Student: The target is an HPt domain-containing protein from Arthrobacter, possibly just one domain of it. Its sequence is: MNTSSLPLVSMDSLRELEESLDGQSVLCRGFVHRYVQMWPQRLCRIKVAVNSHQWDEATEAALSLFSSSAMVGAEQLGQLAGDLVELLKQRHFEGASDYLAALALCGDRTAVELEDSYVQSTA

The binder is a nanobody, numbered sequentially along its chain, which starts as: QLQLVESGGGLVQAGGSMRLSCAASGSNDDDIMGWHRQAPGKQRELVAAILDDYAGDDDSVKGRFTISRDNTKNTVYLQMNSLKVEDTAVYYCARFENPKRLKIYWGQGTQVTVSS

Predicted starting complex, target first:
């Protein structure tokens, strides 16, 4: 688990996403805002699957978080989601359960940062 | 082995409606899907895009076009209403992925021709 060298959010990644959307910043901000809105449900999906020992569902939920985090430049949360996927694939289930608190804290911080620094920011 | 196959294009009278479909094998809900168009002599431009259940359109179509997806069929749709002659273009389905860096995958395109 080595997220301390990564930014919480990559503004370079967000600029790349905007460019791929033909520079449509309102649309891009809407996508990132949707990501922020879905964070509690993504966390709940992971926690429920892990706590009920539904390991295939936990892996799918963590992969979903990883993919969505990569798209919006949420680099620390993406790294933690990827680490969780790896723990689950290696069947290190106690380690996976212990990871949930760090994931939740990082995701909460990520949501605030994206909202404050990108979604509500005026250029 | 991503495959994007558009269908539903053709000729339509101005003011009419048309629905384009994109069969998007191998897609998932975490990717951005989009529709782009390229009119004669112009650059390809984004028309509409969707992430998860959030969708938006480009100002050039001003709410006349609606993108949607049906994940049970791995299909993305573009409902086009109040069509104008200037909407005449080849329409491309697009999939945005970010495994290590952002990439866009394109379909073959379907022609939409709007006659006055």
């Amino acid at each position: 688990m080595n997220t301390s060298s990564l930014p919480l959010v990559s503004m370079d990644s967000l600029r790349e996403l905007e460019e791929s959307l033909d520079g449509q910043s309102v649309l891009c901000r809407g996508f990132v805002h949707r990501y922020v809105q879905m964070w509690p449900q993504r966390l709940c999906r992971i926690k429920v699957a892990v706590n009920s020992h539904q390991w295939d569902e936990a892996t799918e939920a963590a992969l979903s978080l990883f993919s969505s985090s990569a798209m919006v430049g949420a680099e620390q949360l993406g790294q933690l989601a990827g680490d969780l996927v790896e723990l689950l694939k290696q069947r290190h289930f106690e380690g996976a359960s212990d990871y949930l608190a760090a994931l939740a804290l990082c995701g909460d911080r990520t949501a605030v940062e994206l909202e404050d620094s990108y979604v509500q920011s005026t250029a | 082995q991503l495959q994007l196959v558009e269908s539903g294009g053709g000729l339509v009278q101005a003011g009419g409606s048309m629905r384009l479909s994109c069969a998007a094998s191998g897609s998932n809900d975490d990717d951005i899907m989009g529709w782009h168009r390229q009119a004669p002599g112009k650059q390809r431009e984004l028309v509409a895009a969707i992430l998860d259940d959030y969708a938006g359109d480009d100002d050039s179509v001003k709410g006349r076009f609606t993108i949607s997806r049906d994940n049970t069929k791995n299909t993305v749709y573009l409902q086009m209403n109040s069509l104008k002659v200037e909407d005449t273009a080849v329409y491309y389905c697009a999939r945005f992925e970010n495994p290590k860096r952002l990439k866009i995958y394109w379909g073959q395109g379907t022609q939409v021709t709007v006659s006055s």

Where does it sit?

Tutor: On a mostly helical surface, where the target's hydrophobic Leu17, Leu21, Phe31 and Met71 lie alongside its polar Gln24, Arg34 and Arg42. All structures and outcomes here are computed predictions, and no binding has been measured. Each variant is compared with the parent sequence, meaning the best design so far.

Student: What does Tyr54Phe do in CDR2?

Tutor: It ranks worse. Either ring lies against the target's Gly30, Phe31 and Arg34. The hydroxyl seems to matter, though the contacts don't show why.

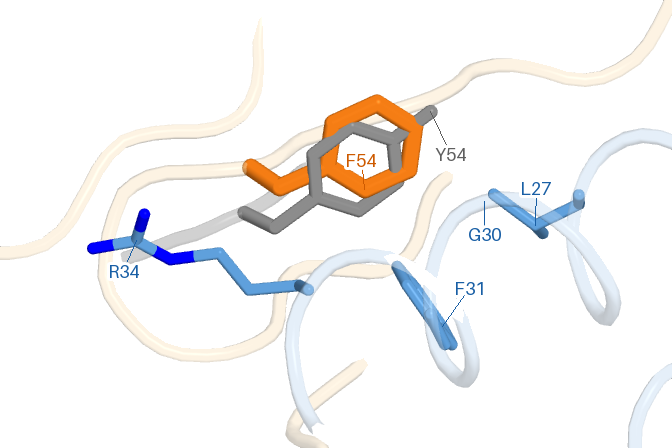
Tyr54Phe, with the old side chain in gray, the new one in orange, and target residues including Phe31 and Arg34 in blue. The close-ups each come from a single predicted structure, whose polar contacts are dashed; the discussion ignores those that don't recur across predictions.

Student: And Ala49Gly, also in CDR2?

Tutor: That is computed to be strongly unfavorable. Alanine's methyl group rests on the target's Phe31, and without it the binder cannot be placed reliably. Glycine may leave a gap and loosen the backbone.

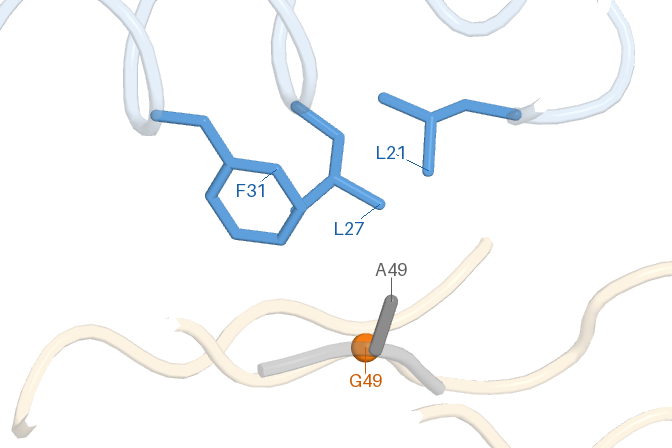
Ala49Gly beside target Leu21, Leu27 and Phe31.

Student: What about Asn98Trp in CDR3?

Tutor: It ranks better and becomes the parent sequence. Asparagine touches the target's Ala70 and Met71 and hydrogen-bonds to the Ala70 backbone. Tryptophan gives up that bond but still touches both, reaches target Leu17 and makes a backbone hydrogen bond with target Ser67. Its broad ring probably covers this hydrophobic patch more fully.

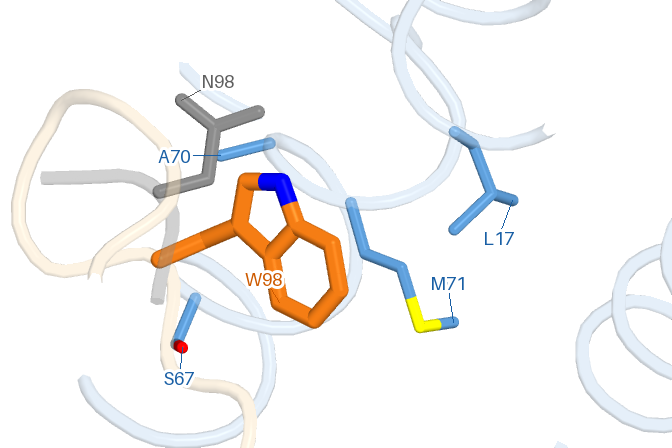
Asn98Trp with target Leu17, Ser67, Ala70 and Met71.

Student: How does Leu102Gly fare, further along CDR3?

Tutor: It ranks far worse. In the parent sequence, leucine only grazes the target's Ser20, and glycine has no stable contact. So small a loss explains little; perhaps glycine makes the loop too flexible.

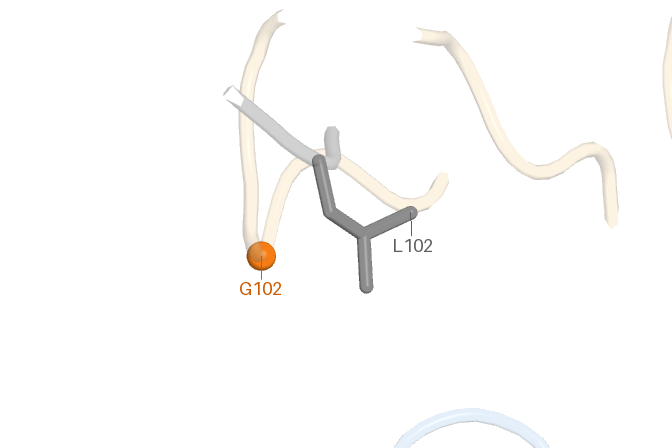
Leu102Gly, with the old binder overlaid on the new pose and no target residue near enough to draw.

Student: What happens with Trp98Asp?

Tutor: The substitution is computed to be highly unfavorable. Tryptophan covers the target's Leu17, Ala70 and Met71, whereas aspartate yields no dependable pose. A short, charged side chain presumably suits that nonpolar patch poorly.

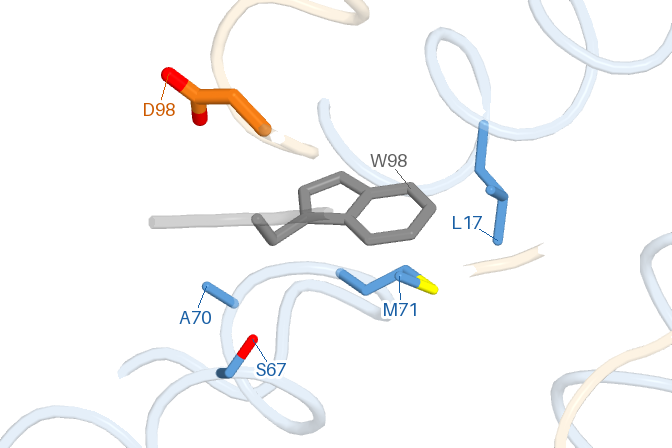
Trp98Asp with target Leu17, Ser67, Ala70 and Met71.

Student: And Asp52Gly in CDR2?

Tutor: It ranks about level, so the parent sequence stays. Aspartate forms a salt bridge with the target's Arg34 and touches its Met38, while glycine merely brushes Arg34. The binder's Leu51 gains a backbone hydrogen bond with that arginine, which may compensate.

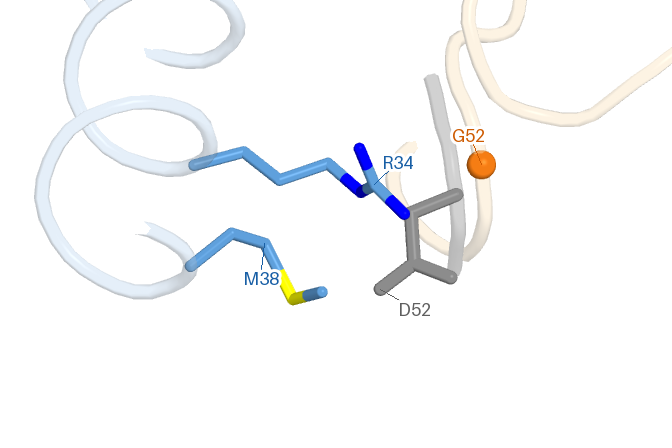
Asp52Gly near target Arg34 and Met38.

Student: What does Pro99Asp do in CDR3?

Tutor: This variant ranks much worse. Proline hardly meets the target's Phe66, and aspartate finds no steady partner. Yet the pose shifts, and the binder's Trp98 loses target Leu17 and Met71. Proline's rigid backbone may hold its neighbor in place.

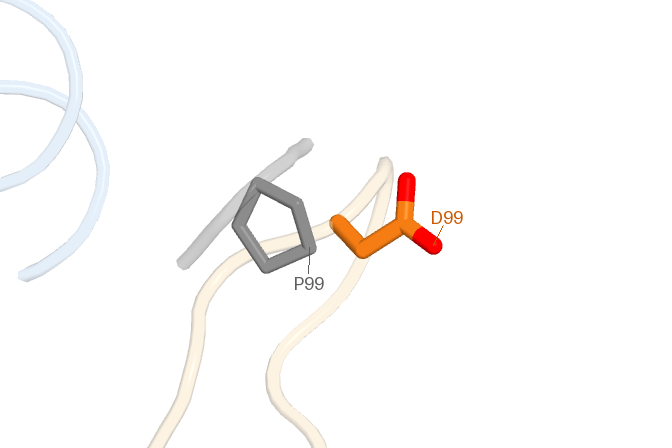
Pro99Asp, with no target residue near enough to draw.

Student: What about Ile32Phe in CDR1?

Tutor: It is computed to be very unfavorable. Isoleucine sits against the target's Phe31 and Met71, and phenylalanine adds its Leu17 and Leu21. However, the binder's Asp30 loses a salt bridge to target Arg42 and a hydrogen bond to target Ser64. The larger ring may push those polar partners apart.

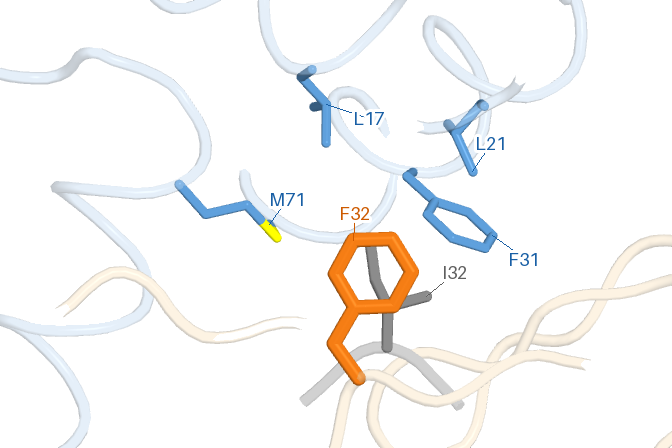
Ile32Phe among target Leu17, Leu21, Phe31 and Met71.

Student: How does Tyr54Ile compare?

Tutor: It ranks far worse. No trustworthy pose emerges once the ring lying on the target's Gly30, Phe31 and Arg34 is gone. Glycine leaves a flat spot on a helix, which a ring probably covers better than a branched chain.

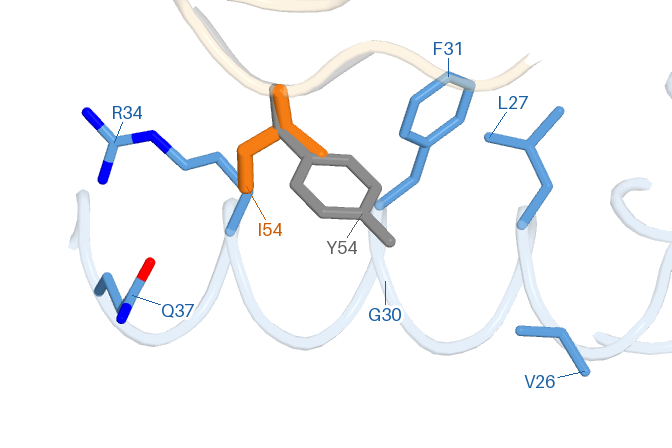
Tyr54Ile overlaid on the earlier pose, near target Gly30, Phe31 and Arg34.

Student: And Leu102Ala?

Tutor: That ranks worse. Leucine's faint contact with the target's Ser20 disappears. The cost is smaller than with glycine, which would fit a role in supporting the loop's shape.

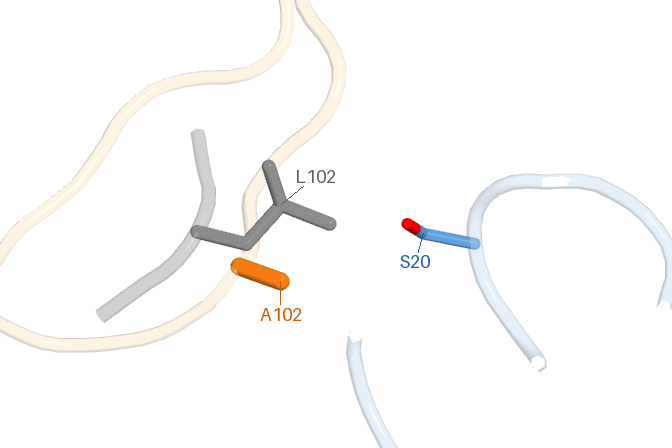
Leu102Ala near target Ser20.

Student: What comes of Tyr54Leu?

Tutor: The computed effect is strongly unfavorable. Tyrosine's fit against the target's Gly30, Phe31 and Arg34 gives way to an uncertain placement, as with isoleucine. Hydrophobicity alone apparently cannot replace the ring.

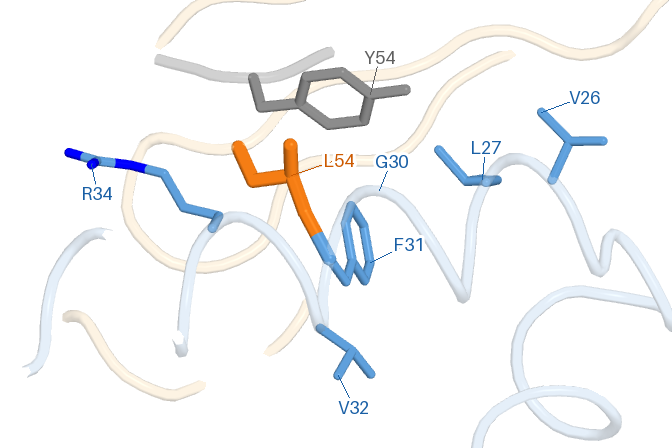
Tyr54Leu with target residues including Gly30, Phe31 and Arg34.

Student: What does Ile32Met do?

Tutor: It ranks much worse. Methionine keeps the target's Phe31 but trades its Met71 for Leu21. The binder's Asp58 also ends up near target Asp22, so repulsion between like charges may add to the cost.

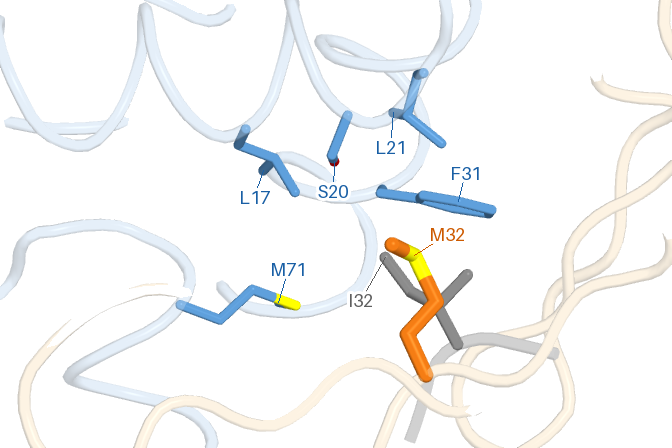
Ile32Met with target residues including Leu21, Phe31 and Met71.

Student: And Ile32Leu?

Tutor: This ranks far worse. Leucine touches the target's Phe31 but misses its Met71. The two side chains are the same size, so the position of the branch seems to matter.

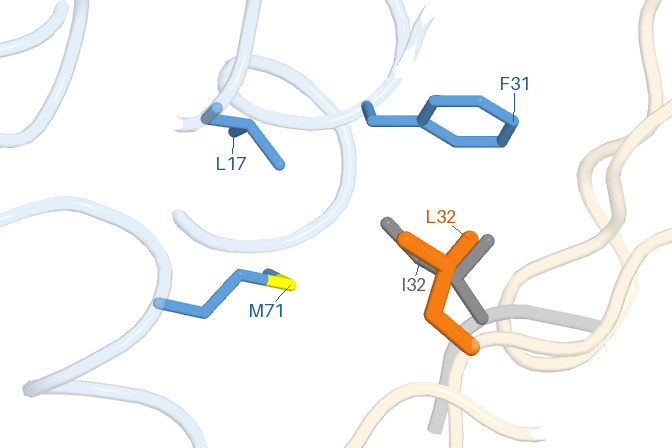
Ile32Leu beside target Leu17, Phe31 and Met71.

Student: How does Trp98Tyr fare?

Tutor: It is computed to be unfavorable. Tyrosine retains the target's Ala70 and Met71 but loses its Leu17 and the backbone hydrogen bond with its Ser67. A single ring appears to span less of the patch.

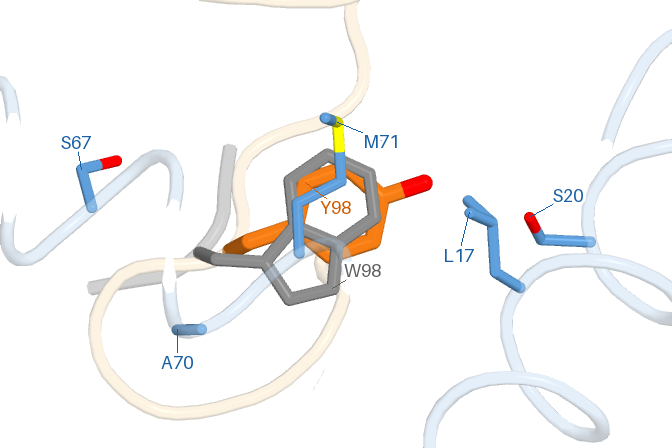
Trp98Tyr with target residues including Leu17, Ser67, Ala70 and Met71.

Student: What about Gly56Leu in CDR2?

Tutor: It ranks far worse. Glycine just skims the target's Leu27, and leucine leaves the complex without a reliable pose. There may be no room for it, or the loop may need a backbone shape that glycine adopts easily.

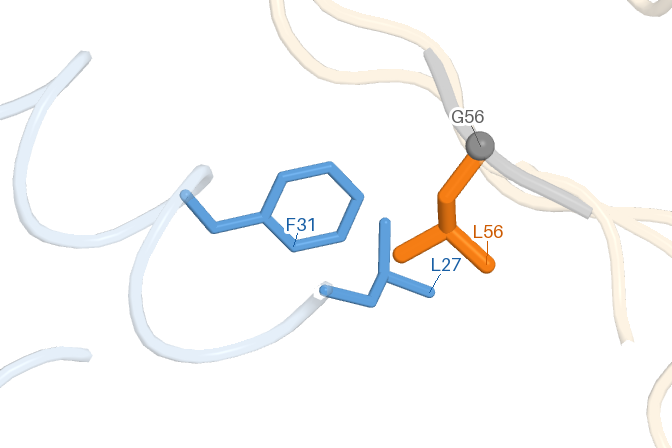
Gly56Leu overlaid on the earlier pose, near target Leu27 and Phe31.

Student: And Asp58Thr, in the same CDR?

Tutor: That substitution is computed to be favorable and joins Trp98 in the parent sequence. Aspartate hydrogen-bonds to the target's Gln24, a loop residue. Threonine rests against it instead, and the binder's Asp59 gains a backbone hydrogen bond with it. Removing a negative charge near target Asp22 may also help.

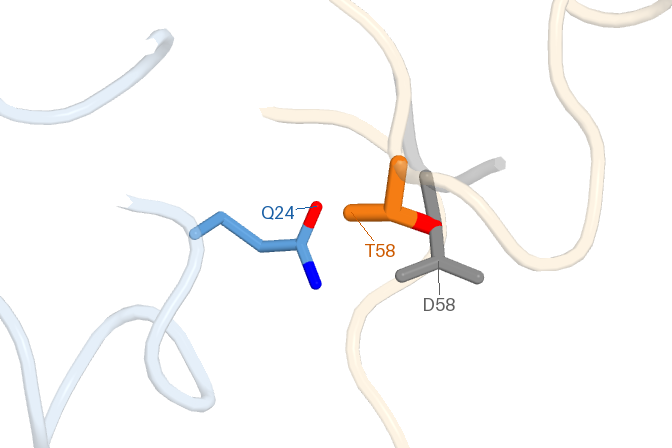
Asp58Thr beside target Gln24.

Student: What does Asp52Gly do on this parent sequence?

Tutor: The ranking is essentially unchanged, and aspartate stays. The salt bridge to the target's Arg34 goes again, while the binder's Leu51 gains packing and a backbone hydrogen bond there. This bridge looks replaceable.

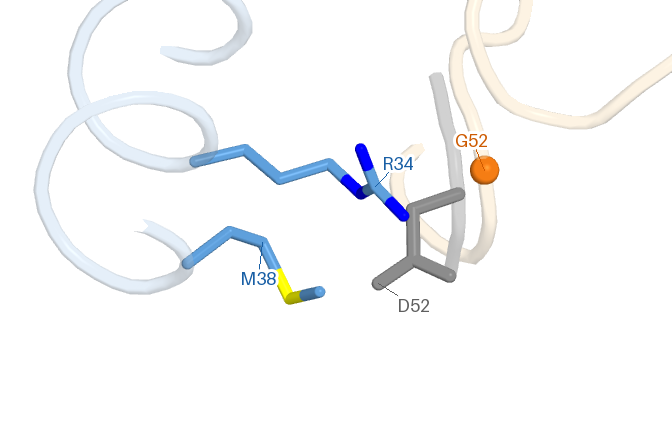
Asp52Gly with target Arg34 and Met38.

Student: How about Ala49Ile?

Tutor: It ranks much worse. Isoleucine extends alanine's contact with the target's Phe31 to its Leu21 and Leu27, while the binder's Asp52 loses target Met38. The added contacts may reflect crowding in a space sized for a methyl group.

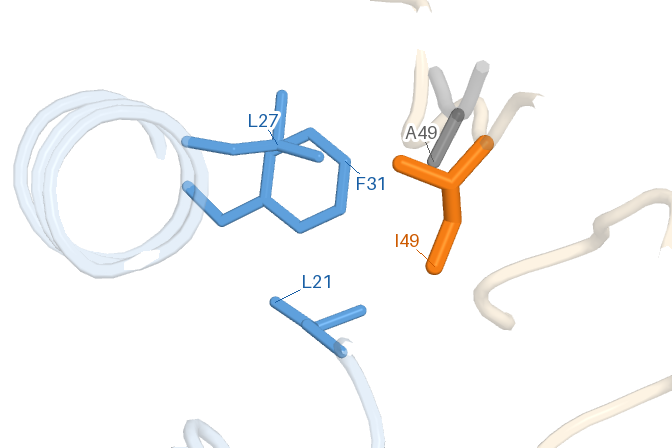
Ala49Ile among target Leu21, Leu27 and Phe31.

Student: And Ile32Met, with Thr58 present?

Tutor: It ranks worse. Methionine again exchanges the target's Met71 for Leu21 while keeping its Phe31. The penalty is milder than before, possibly because binder position 58 can no longer repel target Asp22.

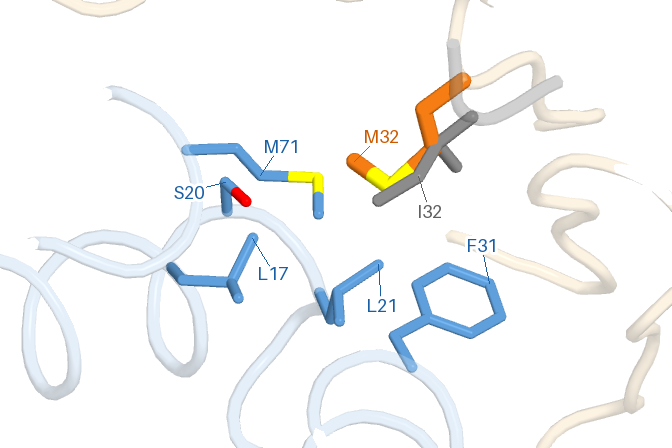
Ile32Met near target residues including Leu21, Phe31 and Met71.

Student: Which design is best overall?

Tutor: Asn98Trp + Asp58Thr, which ranks far better than the start and has a confidently predicted interface. Its sequence is: QLQLVESGGGLVQAGGSMRLSCAASGSNDDDIMGWHRQAPGKQRELVAAILDDYAGDTDSVKGRFTISRDNTKNTVYLQMNSLKVEDTAVYYCARFEWPKRLKIYWGQGTQVTVSS

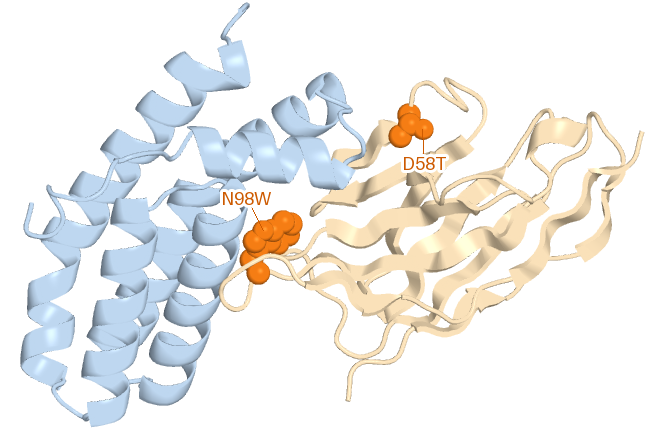
The final complex, with the target in pale blue, the binder in pale orange, and binder Thr58 and Trp98 as orange spheres.

Student: So what does this target want from a binder?

Tutor: The predictions favor closely fitted cover for its hydrophobic surface. That means a large aromatic, Trp98, over target Leu17, Ala70 and Met71, and a beta-branched Ile32 against target Phe31 and Met71. The binder's small Ala49 and aromatic Tyr54, hydroxyl included, also meet Phe31.

Around these, they favor neutral Thr58 beside target Gln24. The binder's Asp30 pairs with target Arg42, and its Asp52 and Asp53 with target Arg34, although Asp52 appears dispensable and the other two are untested.

They disfavor a negative charge or smaller ring at binder position 98, aliphatic replacements at 54, and changes of size or shape at 32 and 49. They also favor keeping the binder's Gly56, Pro99 and Leu102, which have little contact with the target but may shape the loops that meet it.